Scientist: How can a small binder cover a nonpolar patch while satisfying the charges of both signs around it? That is the problem at this site on a bacterial pyridoxamine 5'-phosphate oxidase family protein.

The target is: MTPLDQIAPAFVEMAHSIVWASVATVDADGKPRTRILHPYWEWDGIDLFGWIATVPSRVKRAHLAAHPEMSVSYWSPSHDTCSSECLVEWYTDDETRKAVWDRFANGPQPVGYDPRIIPMWKDGPTSKEFAVLRLSPYRLRVMPGTVMTQGEGEVLLWHS

The starting 63-residue minibinder is: MRKRLSYEEILAEFRPLVREEYKDYKSYTDQDLDDVARYFVQLYLEEGRDEGLTPREFMRSII

The two are predicted to dock like this:
Amino acid sequence: MTPLDQIAPAFVEMAHSIVWASVATVDADGKPRTRILHPYWEWDGIDLFGWIATVPSRVKRAHLAAHPEMSVSYWSPSHDTCSSECLVEWYTDDETRKAVWDRFANGPQPVGYDPRIIPMWKDGPTSKEFAVLRLSPYRLRVMPGTVMTQGEGEVLLWHS
Amino acid sequence: MRKRLSYEEILAEFRPLVREEYKDYKSYTDQDLDDVARYFVQLYLEEGRDEGLTPREFMRSII
Repeated sequence: MTPLDQIAPAFVEMAHSIVWASVATVDADGKPRTRILHPYWEWDGIDLFGWIATVPSRVKRAHLAAHPEMSVSYWSPSHDTCSSECLVEWYTDDETRKAVWDRFANGPQPVGYDPRIIPMWKDGPTSKEFAVLRLSPYRLRVMPGTVMTQGEGEVLLWHS
Repeated sequence: MRKRLSYEEILAEFRPLVREEYKDYKSYTDQDLDDVARYFVQLYLEEGRDEGLTPREFMRSII
């Protein structure tokens, strides 16, 4: 099993280069549903966590109330793949919402973007449709596409 | 029996709802409100219509 301090930087690098993830939640009947979301990951040398800024749709709220977990999967045309299974928590306080807004707004390309491009969020981080999720990974996987295409590199795996 | 609405019919339902909900947002132009309404249509098509919600019910479920 890969140590966290090795796999976390590799995961962040790959995820931030791909940007858009397929994210699964589970309904109250145990059935999965996916959507495309844009996580921002942070590795501080000790802990890895992620942020999602999103409109808090009824499906996302209901699924996460019943099952506070997400499976996050990235795929690129070069066959890079990485994934994370996470515990998930809504943050509603203005301080956190502003801090996460600023992370996306000041984030490096290509993962950073101006959240005001979302029409509902034009008024800034206190916009009522601007919601924040914190993702706490308990499982990580990283597979460089070079493993498939060139027989080079390693599949990295970690769990808490 | 509720008919499946077209994109334009769904948009026509969201426009007045958005105008009412965002009436106190002084910085929003008419184009901004239309962009919001179109974004609600996109969300509705992705997550709301298959749940059997009306546009009004869907918008209230978010706000």

Colleague: Every structure and binding effect here is predicted, and none is measured. The binder's second helix lays V36, Y39, F40 and L43 against target M120 and its neighbours, with polar residues around the rim. Each mutant is compared with the parent, the best design so far.

Scientist: What do Y25→R and S27→H do in the binder's loop?

Colleague: The mutant is superior by the score and becomes the parent. Position 25 trades packing against target D123 for a salt bridge to E129. That pairing may outweigh the loss of S27's hydrogen bond to target D123 and I63's contact with target K128.

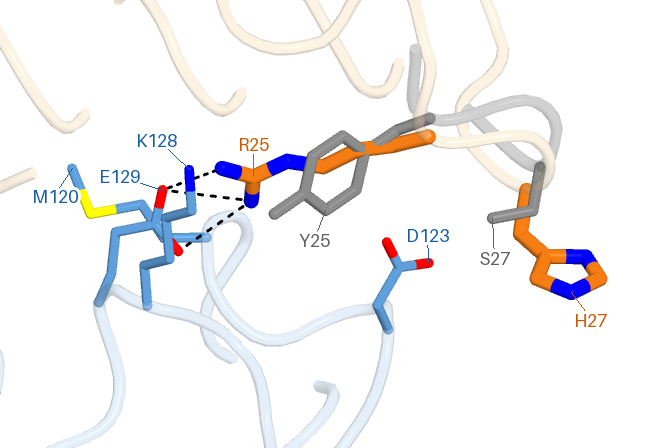
Y25→R and S27→H near target D123, K128 and E129, with old side chains gray, new ones orange and target residues blue. Here and below, any dashes link polar atoms that lie close in one sampled model; only those that persist from model to model count as bonds in the text.

Scientist: And E21→N in the first helix, with Y39→I in the second?

Colleague: By the score, that is inferior. N21 loses the salt bridge to target K128, and the smaller I39 keeps target P119 and M120 but misses I118. Binder E51 also loses its bridge to R33, so the cost could be shared.

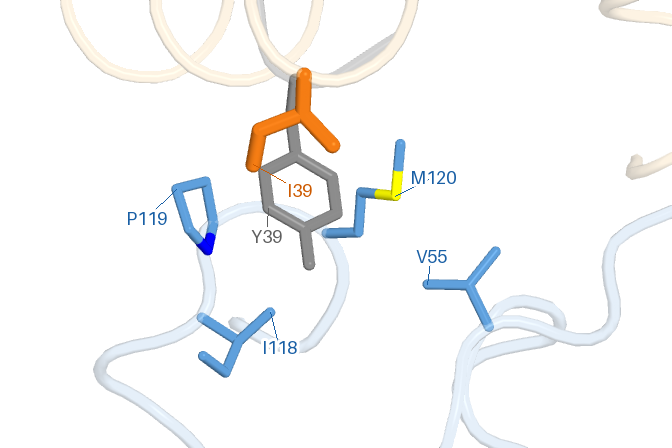
Y39→I beside target I118, P119 and M120.

Scientist: What about E21→D with E51→R?

Colleague: Far inferior, with no reliable placement on the target. The parent's glutamates pair with target K128 and R33. Aspartate may fall short of the lysine, and arginine may repel R33.

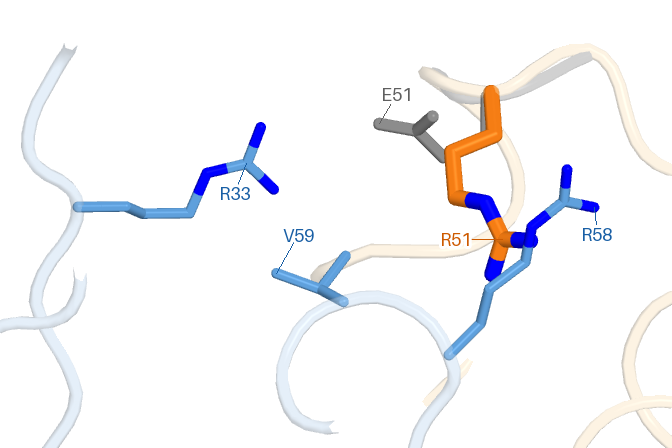
E51→R, overlaid on the parent's pose, near target R33, R58 and V59.

Scientist: Suppose Y22→K, E47→Y and I62→H, one in each helix?

Colleague: This too scores as far inferior, and its position is uncertain. In the parent, Y22 and E47 hydrogen-bond to target E129 and S57, while I62 rests on V55. Disturbing any of these could matter.

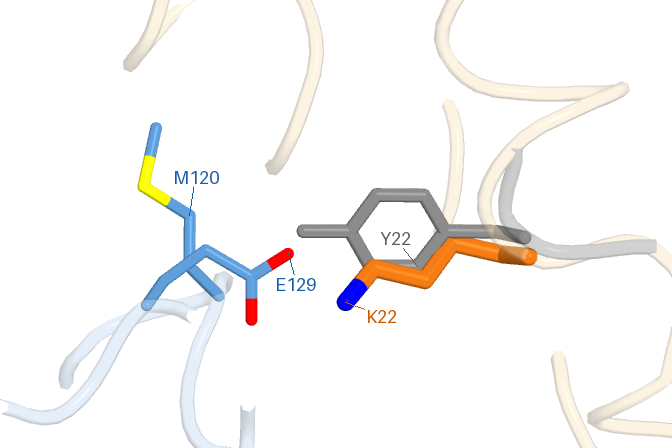
Y22→K, overlaid on the parent's pose, near target M120 and E129.

Scientist: How do R25→A, D32→T and F40→Y fare?

Colleague: They are inferior by the score. The salt bridges from R25 to target E129 and from D32 to target K122 vanish, although Y40 still touches M120. Binder Y28 also exchanges its hydrogen bonds to the target backbone at P119, M120 and K122 for bonding to D123.

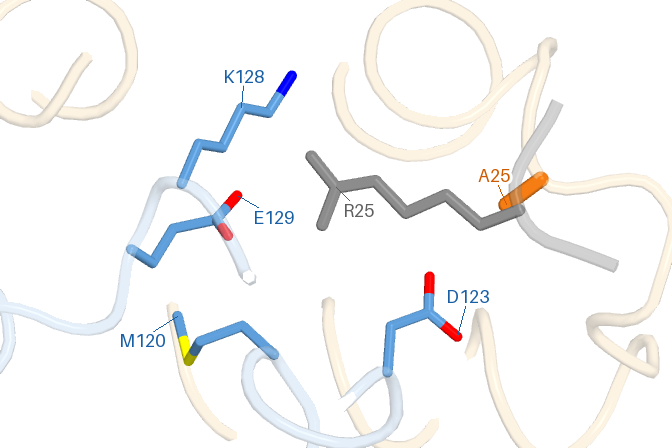
R25→A near target D123, K128 and E129.

Scientist: And R25→H with F40→V?

Colleague: Also inferior. H25 hydrogen-bonds to target D123 instead of bridging to E129, and V40 stays on M120. Binder Y28 again loses its backbone bonds, suggesting that R25, F40 or both help position it.

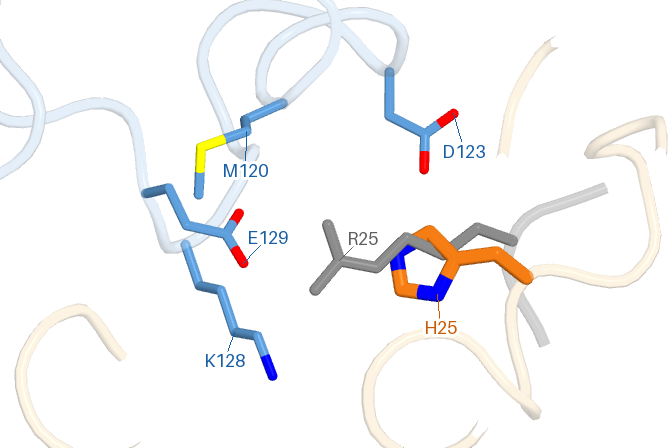
R25→H near target D123, K128 and E129.

Scientist: What happens with Y28→Q, Y39→W and L43→R?

Colleague: The score rates the mutant inferior. Q28 bonds to the target backbone only at P119, and W39 leaves target I118 and P119 for V55, retaining M120. R43 gives up leucine's contacts with V55 and M120, plausibly because charge suits that nonpolar surface poorly.

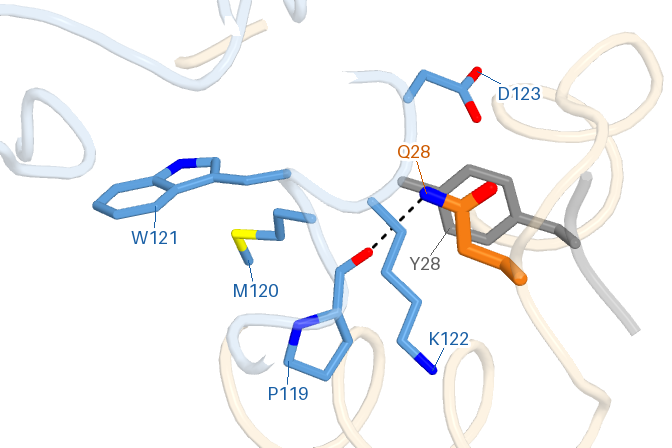
Y28→Q beside the target loop from P119 to D123.

Scientist: What of R25→L with L43→F?

Colleague: It is far inferior by the score, and no dependable complex emerges. Leucine cannot form a salt bridge with target E129, and phenylalanine may crowd target V55 and M120, where L43 fits.

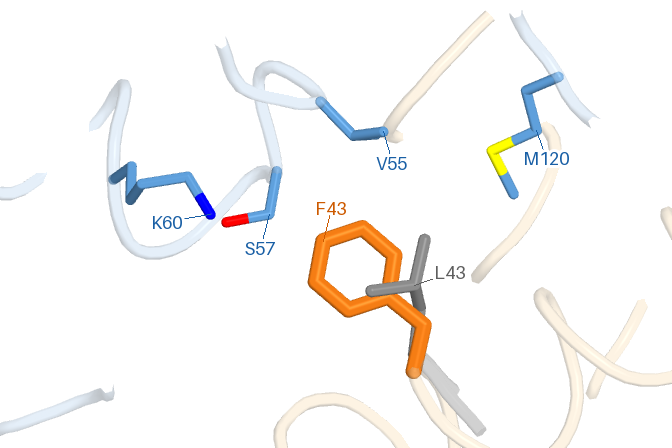
L43→F near target V55, S57, K60 and M120.

Scientist: And E51→D with I62→F?

Colleague: The two designs are about level by the score, so the parent stays. D51 bridges to target R58 instead of R33, and F62 touches target S57 as well as V55. Binder E47 gains a bond to the backbone of V59, while binder L43 leaves M120. These shifts may cancel.

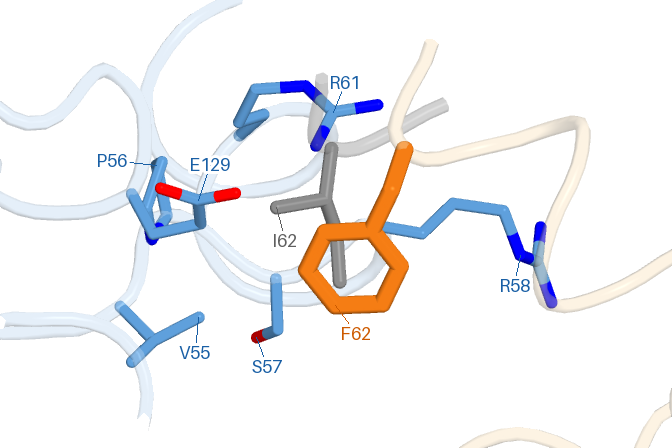
I62→F near target V55, S57 and R58.

Scientist: What do D35→F and V36→W do in the second helix?

Colleague: They give a far inferior mutant that cannot be placed with confidence. Both original residues lie against target P119, and V36 also meets M120, so large rings probably lack room.

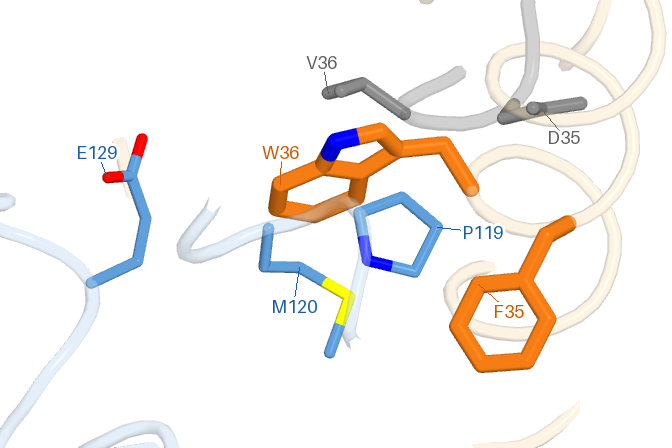
D35→F and V36→W beside target P119 and M120.

Scientist: How about Y28→V with L43→V?

Colleague: Far inferior by the score, again without a trustworthy arrangement. Valine lacks the hydroxyl that Y28 can offer the target backbone, and at 43 it may be too short for target V55 and M120.

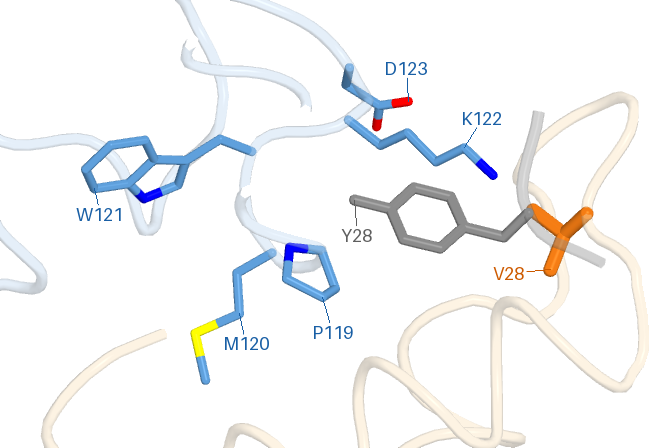
Y28→V beside the target loop from P119 to D123.

Scientist: And the loop substitutions H27→S and L53→M?

Colleague: This mutant is superior by the score, and both carry forward. Serine restores the hydrogen bond to target D123, which histidine only grazes, and M53 lies against target R58 as leucine does. Binder E51 gains contact with V59, while binder E21 loses its bridge to K128. The restored bond may help, but neither substitution is tested alone.

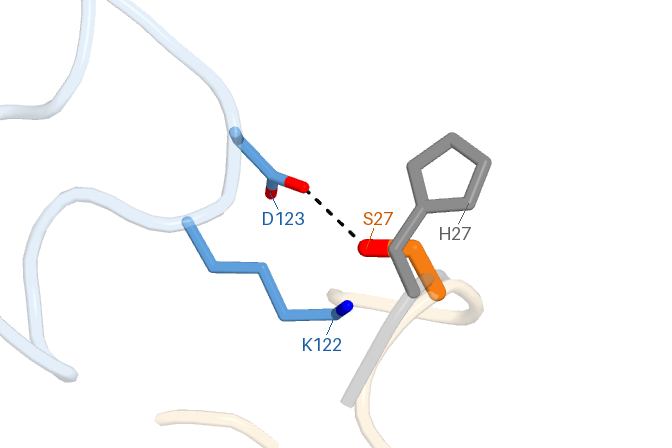
H27→S beside target K122 and D123.

Scientist: What comes of K26→P, Q31→S and I63→Y?

Colleague: A superior mutant by the score, which becomes the parent. Where I63 only touches target E129, Y63 also hydrogen-bonds to it and lies against K128. Binder E21 regains its bridge to K128, though binder R25 now sits near that like charge. Positions 26 and 31 make no lasting target contact before or after, but could contribute through the binder's shape.

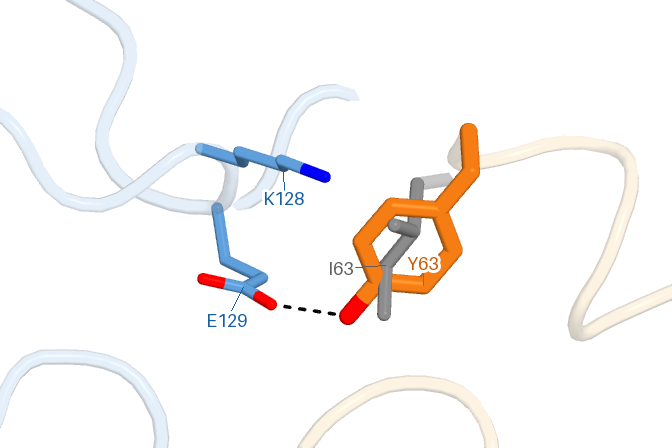
I63→Y beside target K128 and E129.

Scientist: And Y28→L with E51→D?

Colleague: The score marks it far inferior. L28 still touches target K122 and D123 but loses the backbone hydrogen bonds. D51 keeps the bridge to target R33 while leaving V59. Since E51→D is tolerated alongside I62→F, losing tyrosine is the likelier cause.

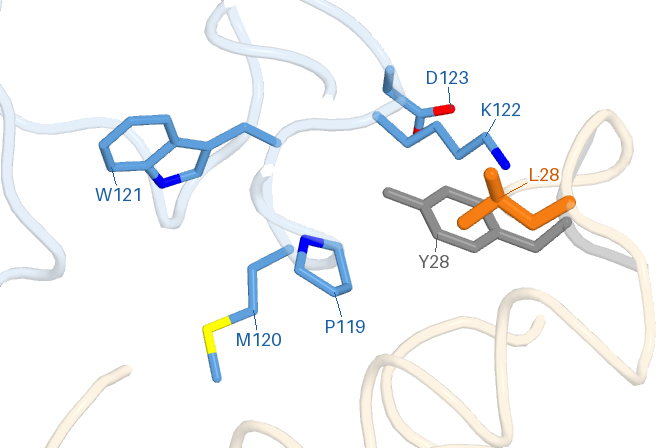
Y28→L beside the target loop from P119 to D123.

Scientist: What about R25→F, Y39→M and I62→W?

Colleague: That combination is far inferior by the score. W62 spreads from target V55 across P56, S57, R58 and E129, and M39 keeps tyrosine's partners. However, F25 trades the E129 bridge for packing on target K128, binder Y22 loses its bond to E129, and binder Y28 loses those to P119 and K122. Broader contact apparently cannot repay these polar losses.

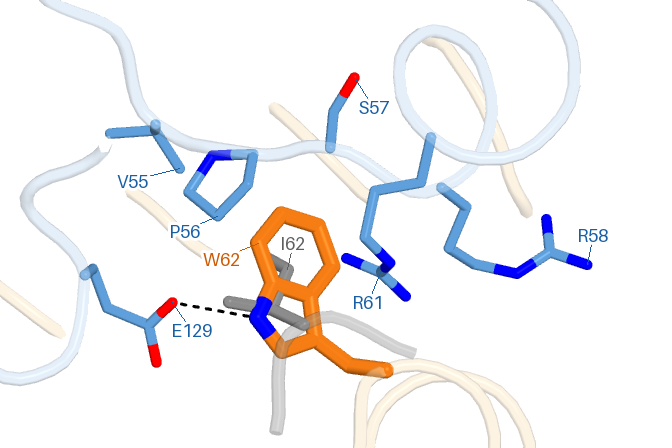
I62→W near target V55, P56, S57, R58 and E129.

Scientist: And Y22→N with Y28→W?

Colleague: Inferior by the score. The shorter N22 loses the hydrogen bond to target E129. W28 lies along the target loop but bonds to D123 rather than the backbone. Binder S27 loses its own bond to D123, while R25 gains a salt bridge there.

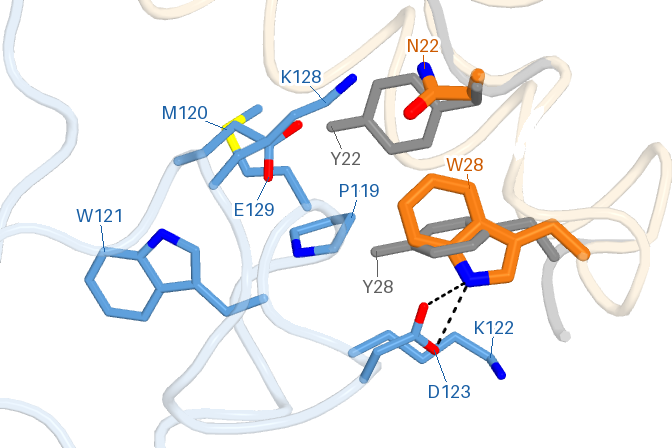
Y22→N and Y28→W near target M120, K122, D123 and E129.

Scientist: Which design is best overall?

Colleague: The one carrying Y25→R, K26→P, Q31→S, L53→M and I63→Y, with serine back at 27. It is far superior to the start by the score, and its predicted interface is confident.

Its sequence is: MRKRLSYEEILAEFRPLVREEYKDRPSYTDSDLDDVARYFVQLYLEEGRDEGMTPREFMRSIY

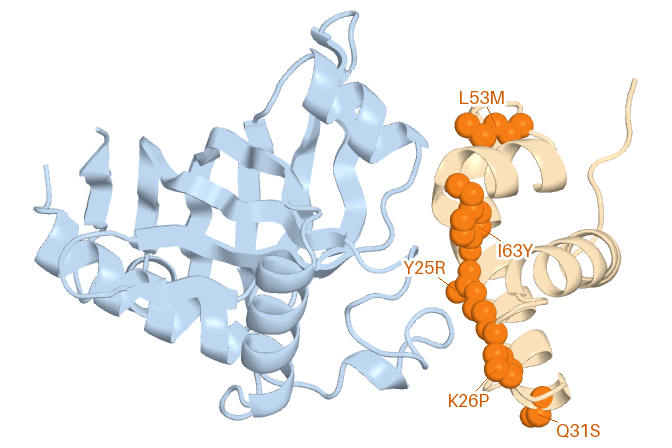
The final complex, with the target pale blue, the binder pale orange and side chains that differ from the start as orange spheres.

Scientist: So what does this target want from a binder?

Colleague: The substitutions come in groups, so individual preferences are inferences. The predictions favor tyrosine at binder position 28, hydrogen-bonded to the target backbone at P119, M120 and K122, with a small S27 bonding to D123. They favor V36, Y39, F40 and L43 over the target's nonpolar V55, I118, P119 and M120, and a nonpolar residue at 62, isoleucine or perhaps phenylalanine, against V55.

At the rim, they favor binder Y22, R25 and Y63 around target E129, and acidic residues at 21, 32, 47 and 51 facing target K128, K122, K60 and R33 respectively. They disfavor mutants that put large rings at 35, 36 or 43, bring positive charge to 43 or 51, or sacrifice Y28's bonds to the target backbone, even for more packing elsewhere.